Exploring a minibinder for an HD domain-containing protein

The target is an HD domain-containing protein from Eubacteriales, possibly just one domain of it: MKNGELIGEMIAWEEGSPKRINHFLKVYGLAKAIASREQLSSTTMNIVETAAILHDIGIKPCLEKYGSCQGPQQEEEGEKACRALMERCGYTDKEFVDRICWLVAHHHSYDNVQDIDLQILIEADFLVNLDEKQADEAAIEKVRDDHFKTATGKKFLQQLLLSKK

The starting binder is an 84-residue minibinder: MSEAERLRRDLDEMLDYADRGAPPEDQFDRVMFLHLVYGPDNPDFAELARRAGADPRSPSLYRNGPENFEKLAAAYRELKAARS

In silico complex, binder last:
Amino acid sequence: MKNGELIGEMIAWEEGSPKRINHFLKVYGLAKAIASREQLSSTTMNIVETAAILHDIGIKPCLEKYGSCQGPQQEEEGEKACRALMERCGYTDKEFVDRICWLVAHHHSYDNVQDIDLQILIEADFLVNLDEKQADEAAIEKVRDDHFKTATGKKFLQQLLLSKK
Amino acid sequence: MSEAERLRRDLDEMLDYADRGAPPEDQFDRVMFLHLVYGPDNPDFAELARRAGADPRSPSLYRNGPENFEKLAAAYRELKAARS
Repeated sequence: MKNGELIGEMIAWEEGSPKRINHFLKVYGLAKAIASREQLSSTTMNIVETAAILHDIGIKPCLEKYGSCQGPQQEEEGEKACRALMERCGYTDKEFVDRICWLVAHHHSYDNVQDIDLQILIEADFLVNLDEKQADEAAIEKVRDDHFKTATGKKFLQQLLLSKK
Repeated sequence: MSEAERLRRDLDEMLDYADRGAPPEDQFDRVMFLHLVYGPDNPDFAELARRAGADPRSPSLYRNGPENFEKLAAAYRELKAARS
């Protein structure tokens, strides 16, 4: 129930940016689908779902403030926007909010990932990005080999991106 | 298709994006794609990144994606011009 309200706030925040809104929704759907099949606690499941809804929320304030979306600026603005939106939606658990904001700020940090919530978020984001870029099989296989760890993420990568004829 | 041919195709596409005025978030995603696919050890991409003043193996390549998009595009235009 909270995810639907949070999605509504994300859409309002991103008003006028249908490509970004659709990207957010695709990542959310895939992150939820991967997490559902990876035998996670309900707490970790909620973290993955919530972080996916908000993961690129920093892009818009970066563009407004700086005319650009460089990574460090995007990370800082993402943390701030994420925290503000979650507070407006009535999220009160400090540890939960802190984790979501951390994930939003670090979802482009794909070297040496150790945490399952960040790993699933990164895999979902890669699935969407590889499709949106129309990456060829060689590129998809390289990203799979270098960055995919979950069985479910690898299966979805095969089914979504490598089953075409 | 060889990896060299794939890289050239992907760099030609980058120039097409640059010529059409790709927004900063698309520039970021494009540089991240190049880093993910070619950045670790492709020698032609490593040379291009070096000419652009960037490290093809470093996360900083995509963390400064929009800036590095412009630099990569400029460096690639020079290399293409040199071949003609």

The site on the target includes a largely aromatic patch (His108, Tyr110, Phe126 and His147), a stretch from Lys133 to Lys142 that mixes alanines with charged residues, and a loop from Gly67 to Gln70 leading into Gly71, Pro72 and Glu75. Arg20 adds a positive charge. The binder meets this surface mainly with its second helix, aided by its first, fourth and fifth. All structures here are modeled, so every effect on binding is a prediction rather than a measurement.

Problem. Binder Tyr17, in the first helix, has no steady contact with the target. What does Tyr17→Met do?

Solution. Computed binding goes up sharply, and this variant becomes the running best. Methionine makes no steady contact either, and binder Phe33 stops packing against target Ala135. The contacts do not explain the gain; an effect on the binder's own packing is one possibility.

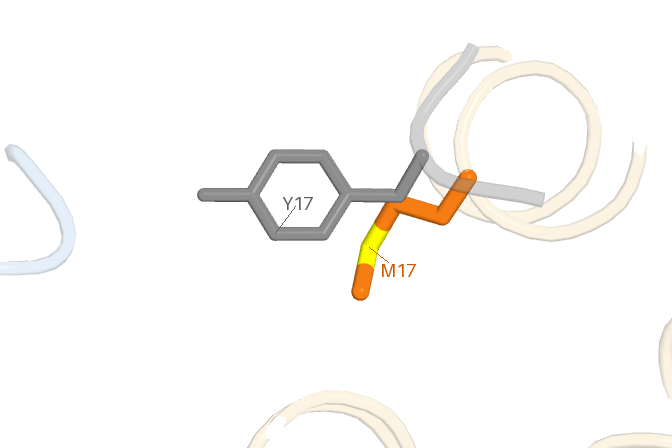
Tyr17→Met, with no target residue near enough to draw; close-ups show old side chains in gray, new ones in orange and target residues in blue. These views use one predicted model apiece and draw its polar contacts as dashes; the text counts only contacts that most of the models share.

Problem. Also in the first helix, binder Arg6 rests against target Ala138. How does Arg6→Phe fare?

Solution. It is predicted to be very harmful, and the variant has no reliable bound arrangement. Arginine's flexible chain and charged tip may suit a spot near target Asp136 better than a rigid, nonpolar ring does.

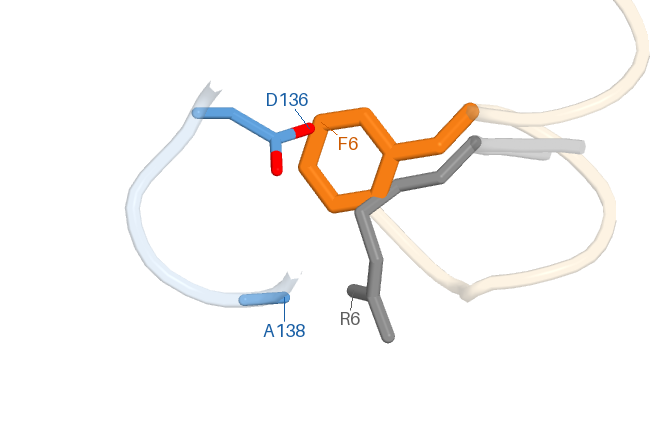
Arg6→Phe beside target Asp136 and Ala138.

Problem. In the second helix, binder Leu36 packs against target Tyr110, Phe126 and His147, and binder Val37 against target Ala139. What follows from Leu36→Lys with Val37→Ala?

Solution. Computed binding goes down steeply, and the binder's placement becomes uncertain. Lysine probably forces a charge among the rings, while alanine offers less packing surface. Either mutation, or both, could be responsible.

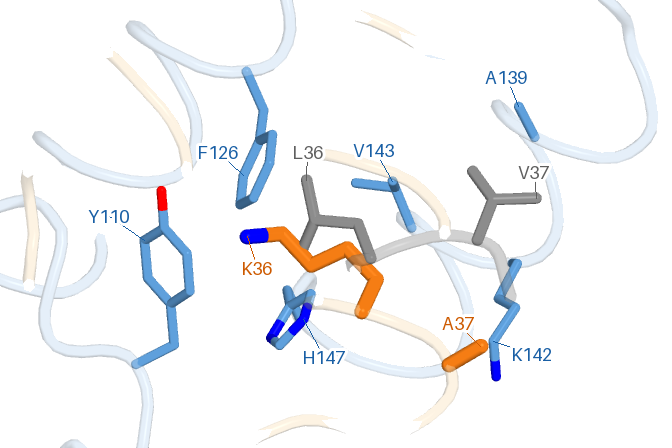
Leu36→Lys and Val37→Ala, with target residues including Tyr110, Phe126, Ala139 and His147.

Problem. Binder Glu25, early in the second helix, forms a salt bridge with target Arg20. What is the effect of Glu25→Asp?

Solution. The mutation is predicted to be strongly harmful, leaving no trustworthy model of the complex. Aspartate keeps the charge but is one carbon shorter, so it may fall short of Arg20. It is also less favorable in helices.

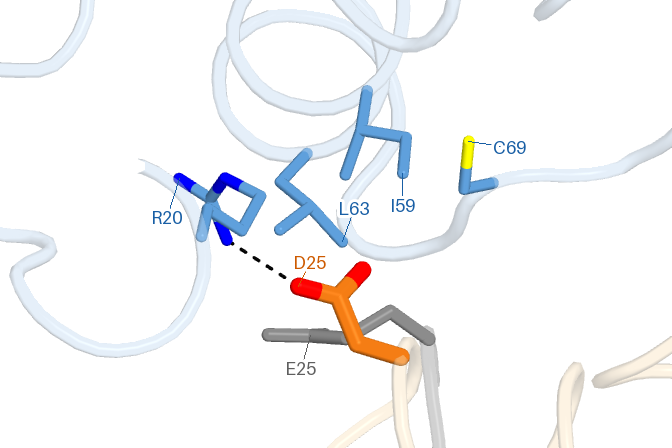
Glu25→Asp near target Arg20, Ile59, Leu63 and Cys69.

Problem. Binder Arg63, in the fourth helix, packs against target Pro72, forms a salt bridge with Glu75 and shares a backbone hydrogen bond with Gly71. What happens with Arg63→Gln?

Solution. Computed binding goes down a long way, and no convincing docking remains. Glutamine has the same backbone groups, so the likely loss is the long, positive side chain that reaches Glu75.

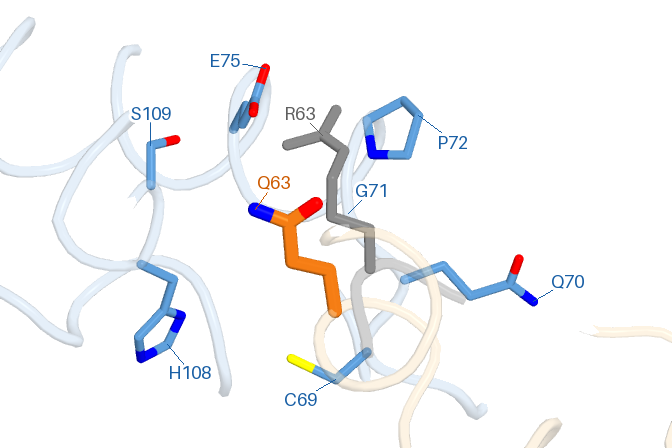
Arg63→Gln among target residues including Gly71, Pro72 and Glu75.

Problem. The running best still has Arg63 against target Gly71, Pro72 and Glu75. What about Arg63→Glu?

Solution. This too is predicted to be very harmful, with the binder's position unresolved. Glutamate could repel Glu75, but neutral glutamine also does badly, which suggests that losing arginine's charge and reach is enough.

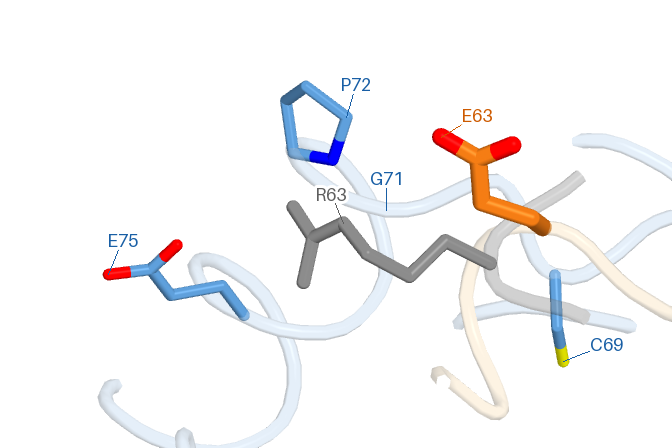
Arg63→Glu near target Cys69, Gly71, Pro72 and Glu75.

Problem. Near the start of the fifth helix, binder Pro66 lies against target Cys69 and Gln70. How does Pro66→Met compare?

Solution. Computed binding goes down substantially. Methionine packs against target Ser68 instead, and its backbone hydrogen-bonds to Gln70. The new bond is evidently not enough; a long, nonpolar side chain may fit this polar loop poorly.

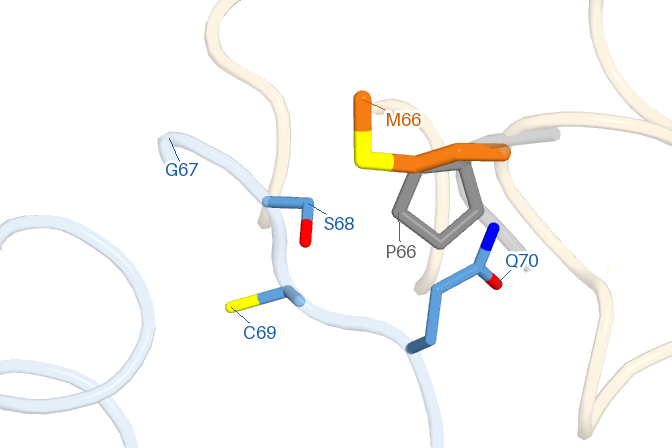
Pro66→Met beside the target loop from Gly67 to Gln70.

Problem. With binder Pro66 again packed against target Cys69 and Gln70, what does Pro66→Ala do?

Solution. It is predicted to be harmful, though less so than methionine. Alanine only grazes those residues, so it probably gives up proline's packing with little in return.

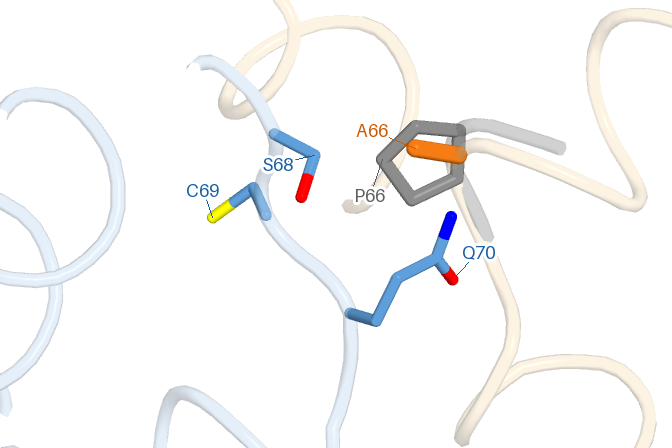
Pro66→Ala beside target Ser68, Cys69 and Gln70.

Problem. Binder Phe33, in the second helix, packs against target Ala139. What comes of Phe33→Ala?

Solution. There is a large predicted cost: computed binding goes down, and the complex cannot be modeled with confidence. A small target side chain leaves room for a large partner, and removing the ring likely opens a gap.

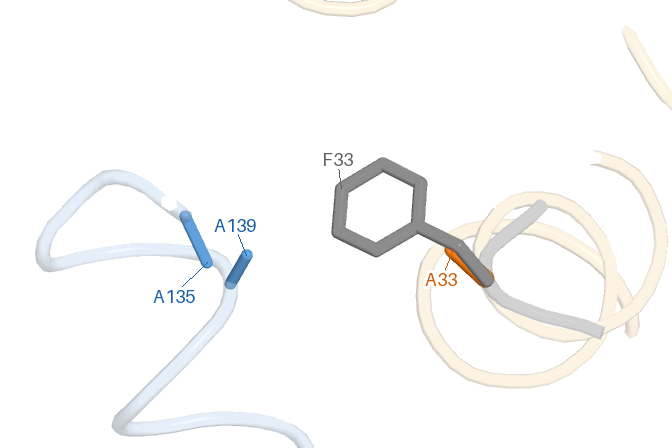
Phe33→Ala, laid onto the earlier design's pose, with target Ala135 and Ala139.

Problem. Binder Pro40, in the loop after the second helix, only brushes target Lys142. What does Pro40→Ala change?

Solution. The mutation is predicted to be severely harmful, and the bound arrangement is left in doubt. So slight a contact does not account for this. Proline restricts the backbone and may hold the loop in a useful shape.

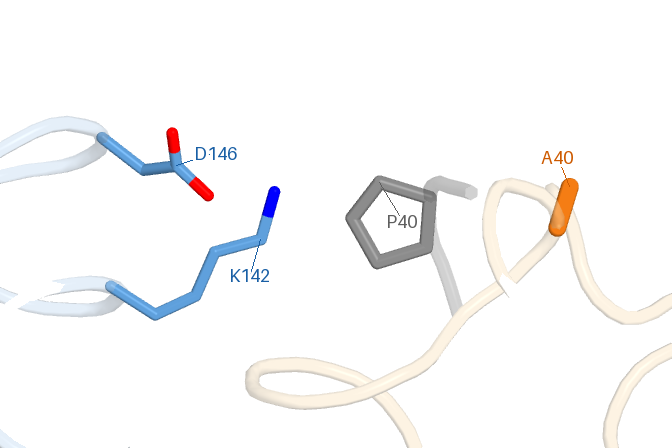
Pro40→Ala, laid onto the earlier design's pose, with target Lys142 and Asp146.

Problem. Binder Met32, in the second helix, packs against target His108 and Tyr110. A turn along, binder Leu36 meets target Tyr110, Phe126 and His147. How do Met32→Ile and Leu36→Tyr fare together?

Solution. Computed binding goes down sharply, with no dependable placement for the binder. Isoleucine branches close to the backbone and tyrosine is bulkier than leucine, so either might crowd the target's rings. Their effects cannot be separated.

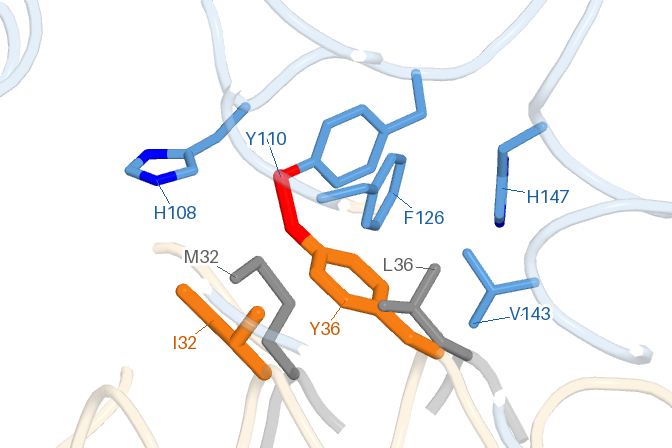
Met32→Ile and Leu36→Tyr, with target residues including His108, Tyr110, Phe126 and His147.

Problem. Binder Phe28, also in the second helix, packs against target His108. What is the result of Phe28→Tyr?

Solution. It is predicted to be harmless, with about the same computed binding, and is not carried forward. Tyrosine keeps the packing and adds a hydrogen bond to His108, while binder His35 loses its hydrogen bond to target Tyr110. The gain and loss may offset each other.

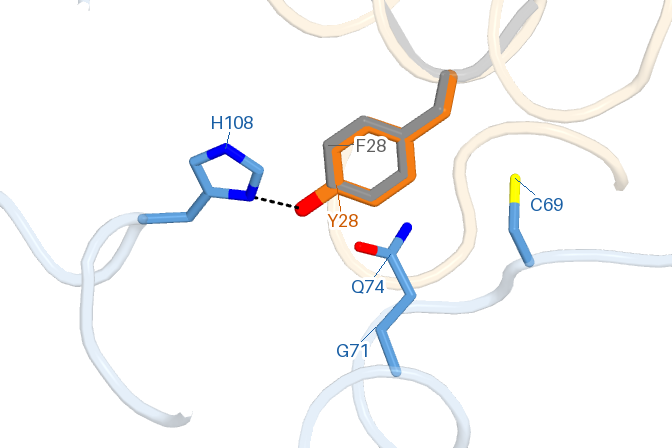
Phe28→Tyr near target Cys69, Gly71, Gln74 and His108.

Problem. Binder Arg30, in the second helix, makes no steady contact with the target. What does Arg30→Met do?

Solution. It is predicted to be very helpful and joins Met17 in the running best. Methionine packs against target Lys133, which also gains packing from binder Phe33 and a salt bridge with binder Glu13, while losing its contacts with binder Asp29. Elsewhere, binder Glu25 gains packing on target Ile59, and binder Arg63 loses it on target Pro72. The likely benefit is that a positive charge near Lys133 gives way to a nonpolar partner for the lysine's carbon chain.

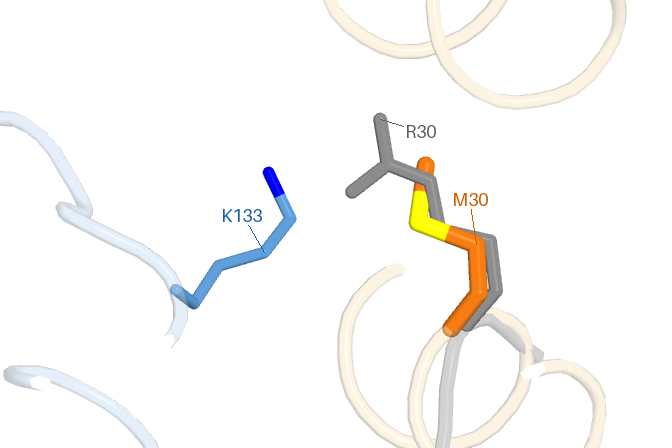
Arg30→Met beside target Lys133.

Problem. In this running best, binder Met32 packs against target Tyr110. How does Met32→Glu compare?

Solution. Computed binding goes down, so methionine stays. Glutamate still packs against Tyr110 and hydrogen-bonds to both it and target His108, while binder His35 loses its bond to Tyr110. The cost of partly burying a charge may outweigh the new bonds.

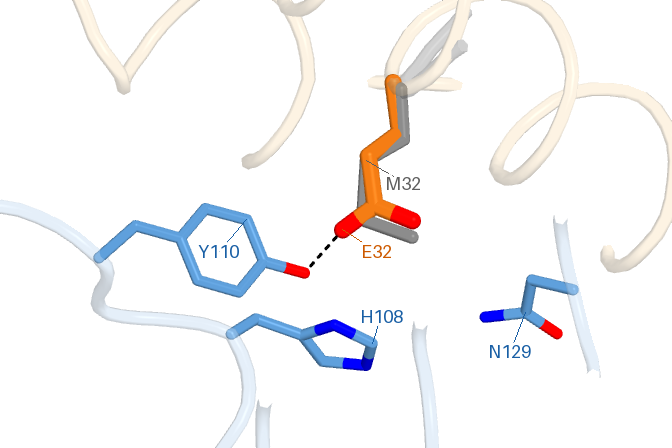
Met32→Glu near target His108, Tyr110 and Asn129.

Problem. Binder Tyr62, in the fourth helix, packs against target His108 and Tyr110 and hydrogen-bonds to the His108 backbone. Binder Pro66 lies against target Cys69 and Gln70. What follows from Tyr62→Arg with Pro66→Asn?

Solution. The pair is predicted to be helpful, and this variant becomes the running best. Arginine gives up the His108 contacts, keeps packing on Tyr110 and forms a salt bridge with target Asp111. Asparagine packs against target Ser68 and Gln70 and hydrogen-bonds to the backbone of Cys69 and Gln70, with its own backbone also bonding to Gln70. Binder Phe28 gains packing on that loop, and binder Pro24 shifts from target Ser68 to Gly67. The contacts of binder Glu25 with target Ile59 and binder His35 with target Tyr110 are lost. A short polar side chain may suit the loop better than methionine or alanine, but neither mutation can be credited alone.

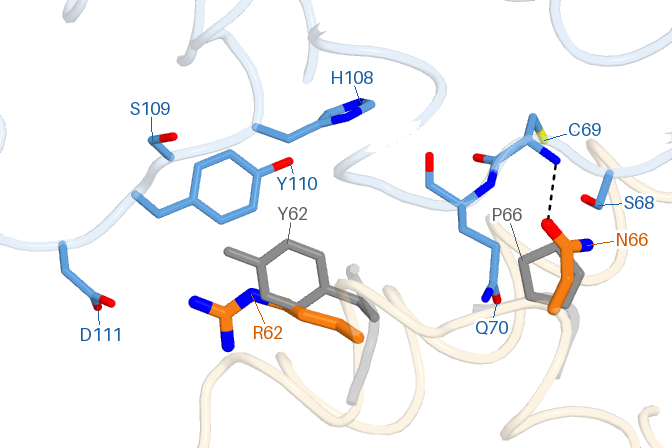
Tyr62→Arg and Pro66→Asn, with target residues including Ser68, Cys69, Gln70, Tyr110 and Asp111.

The best design overall carries Tyr17→Met, Arg30→Met, Tyr62→Arg and Pro66→Asn. Its computed binding is far above that of the start, and its interface is modeled with confidence.

Its sequence is: MSEAERLRRDLDEMLDMADRGAPPEDQFDMVMFLHLVYGPDNPDFAELARRAGADPRSPSLRRNGNENFEKLAAAYRELKAARS

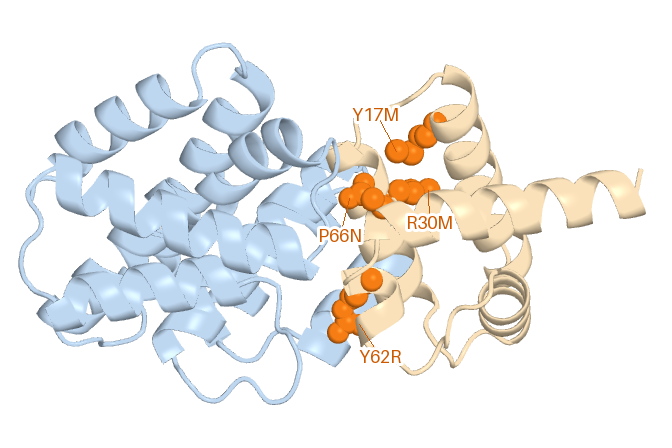
The whole final complex, with the target in pale blue, the binder in pale orange and side chains that differ from the start as orange spheres.

For this target, the predictions favor a nonpolar face on the binder's second helix: Met32 and Leu36 against the target's aromatic patch, Phe33 and Val37 over target Ala139, and Met30 along target Lys133. The evidence for Leu36 and Val37 comes only from paired mutations. Binder position 28 accepts either phenylalanine or tyrosine.

Around that face, they favor long, charged side chains, with binder Glu25 reaching target Arg20, Arg63 reaching target Glu75, and Arg6 resting on target Ala138. Binder Arg62 facing target Asp111 and Asn66 bonding to the target's loop are favored as a pair. Binder Met17 and Pro40 are also preferred, for reasons their contacts do not reveal.

The predictions argue against putting charge or extra bulk into the aromatic patch, shrinking Phe33, shortening Glu25, removing the charge of Arg63, and placing phenylalanine at binder position 6 or methionine or alanine at 66. An added hydrogen bond is not by itself a reason to expect stronger binding.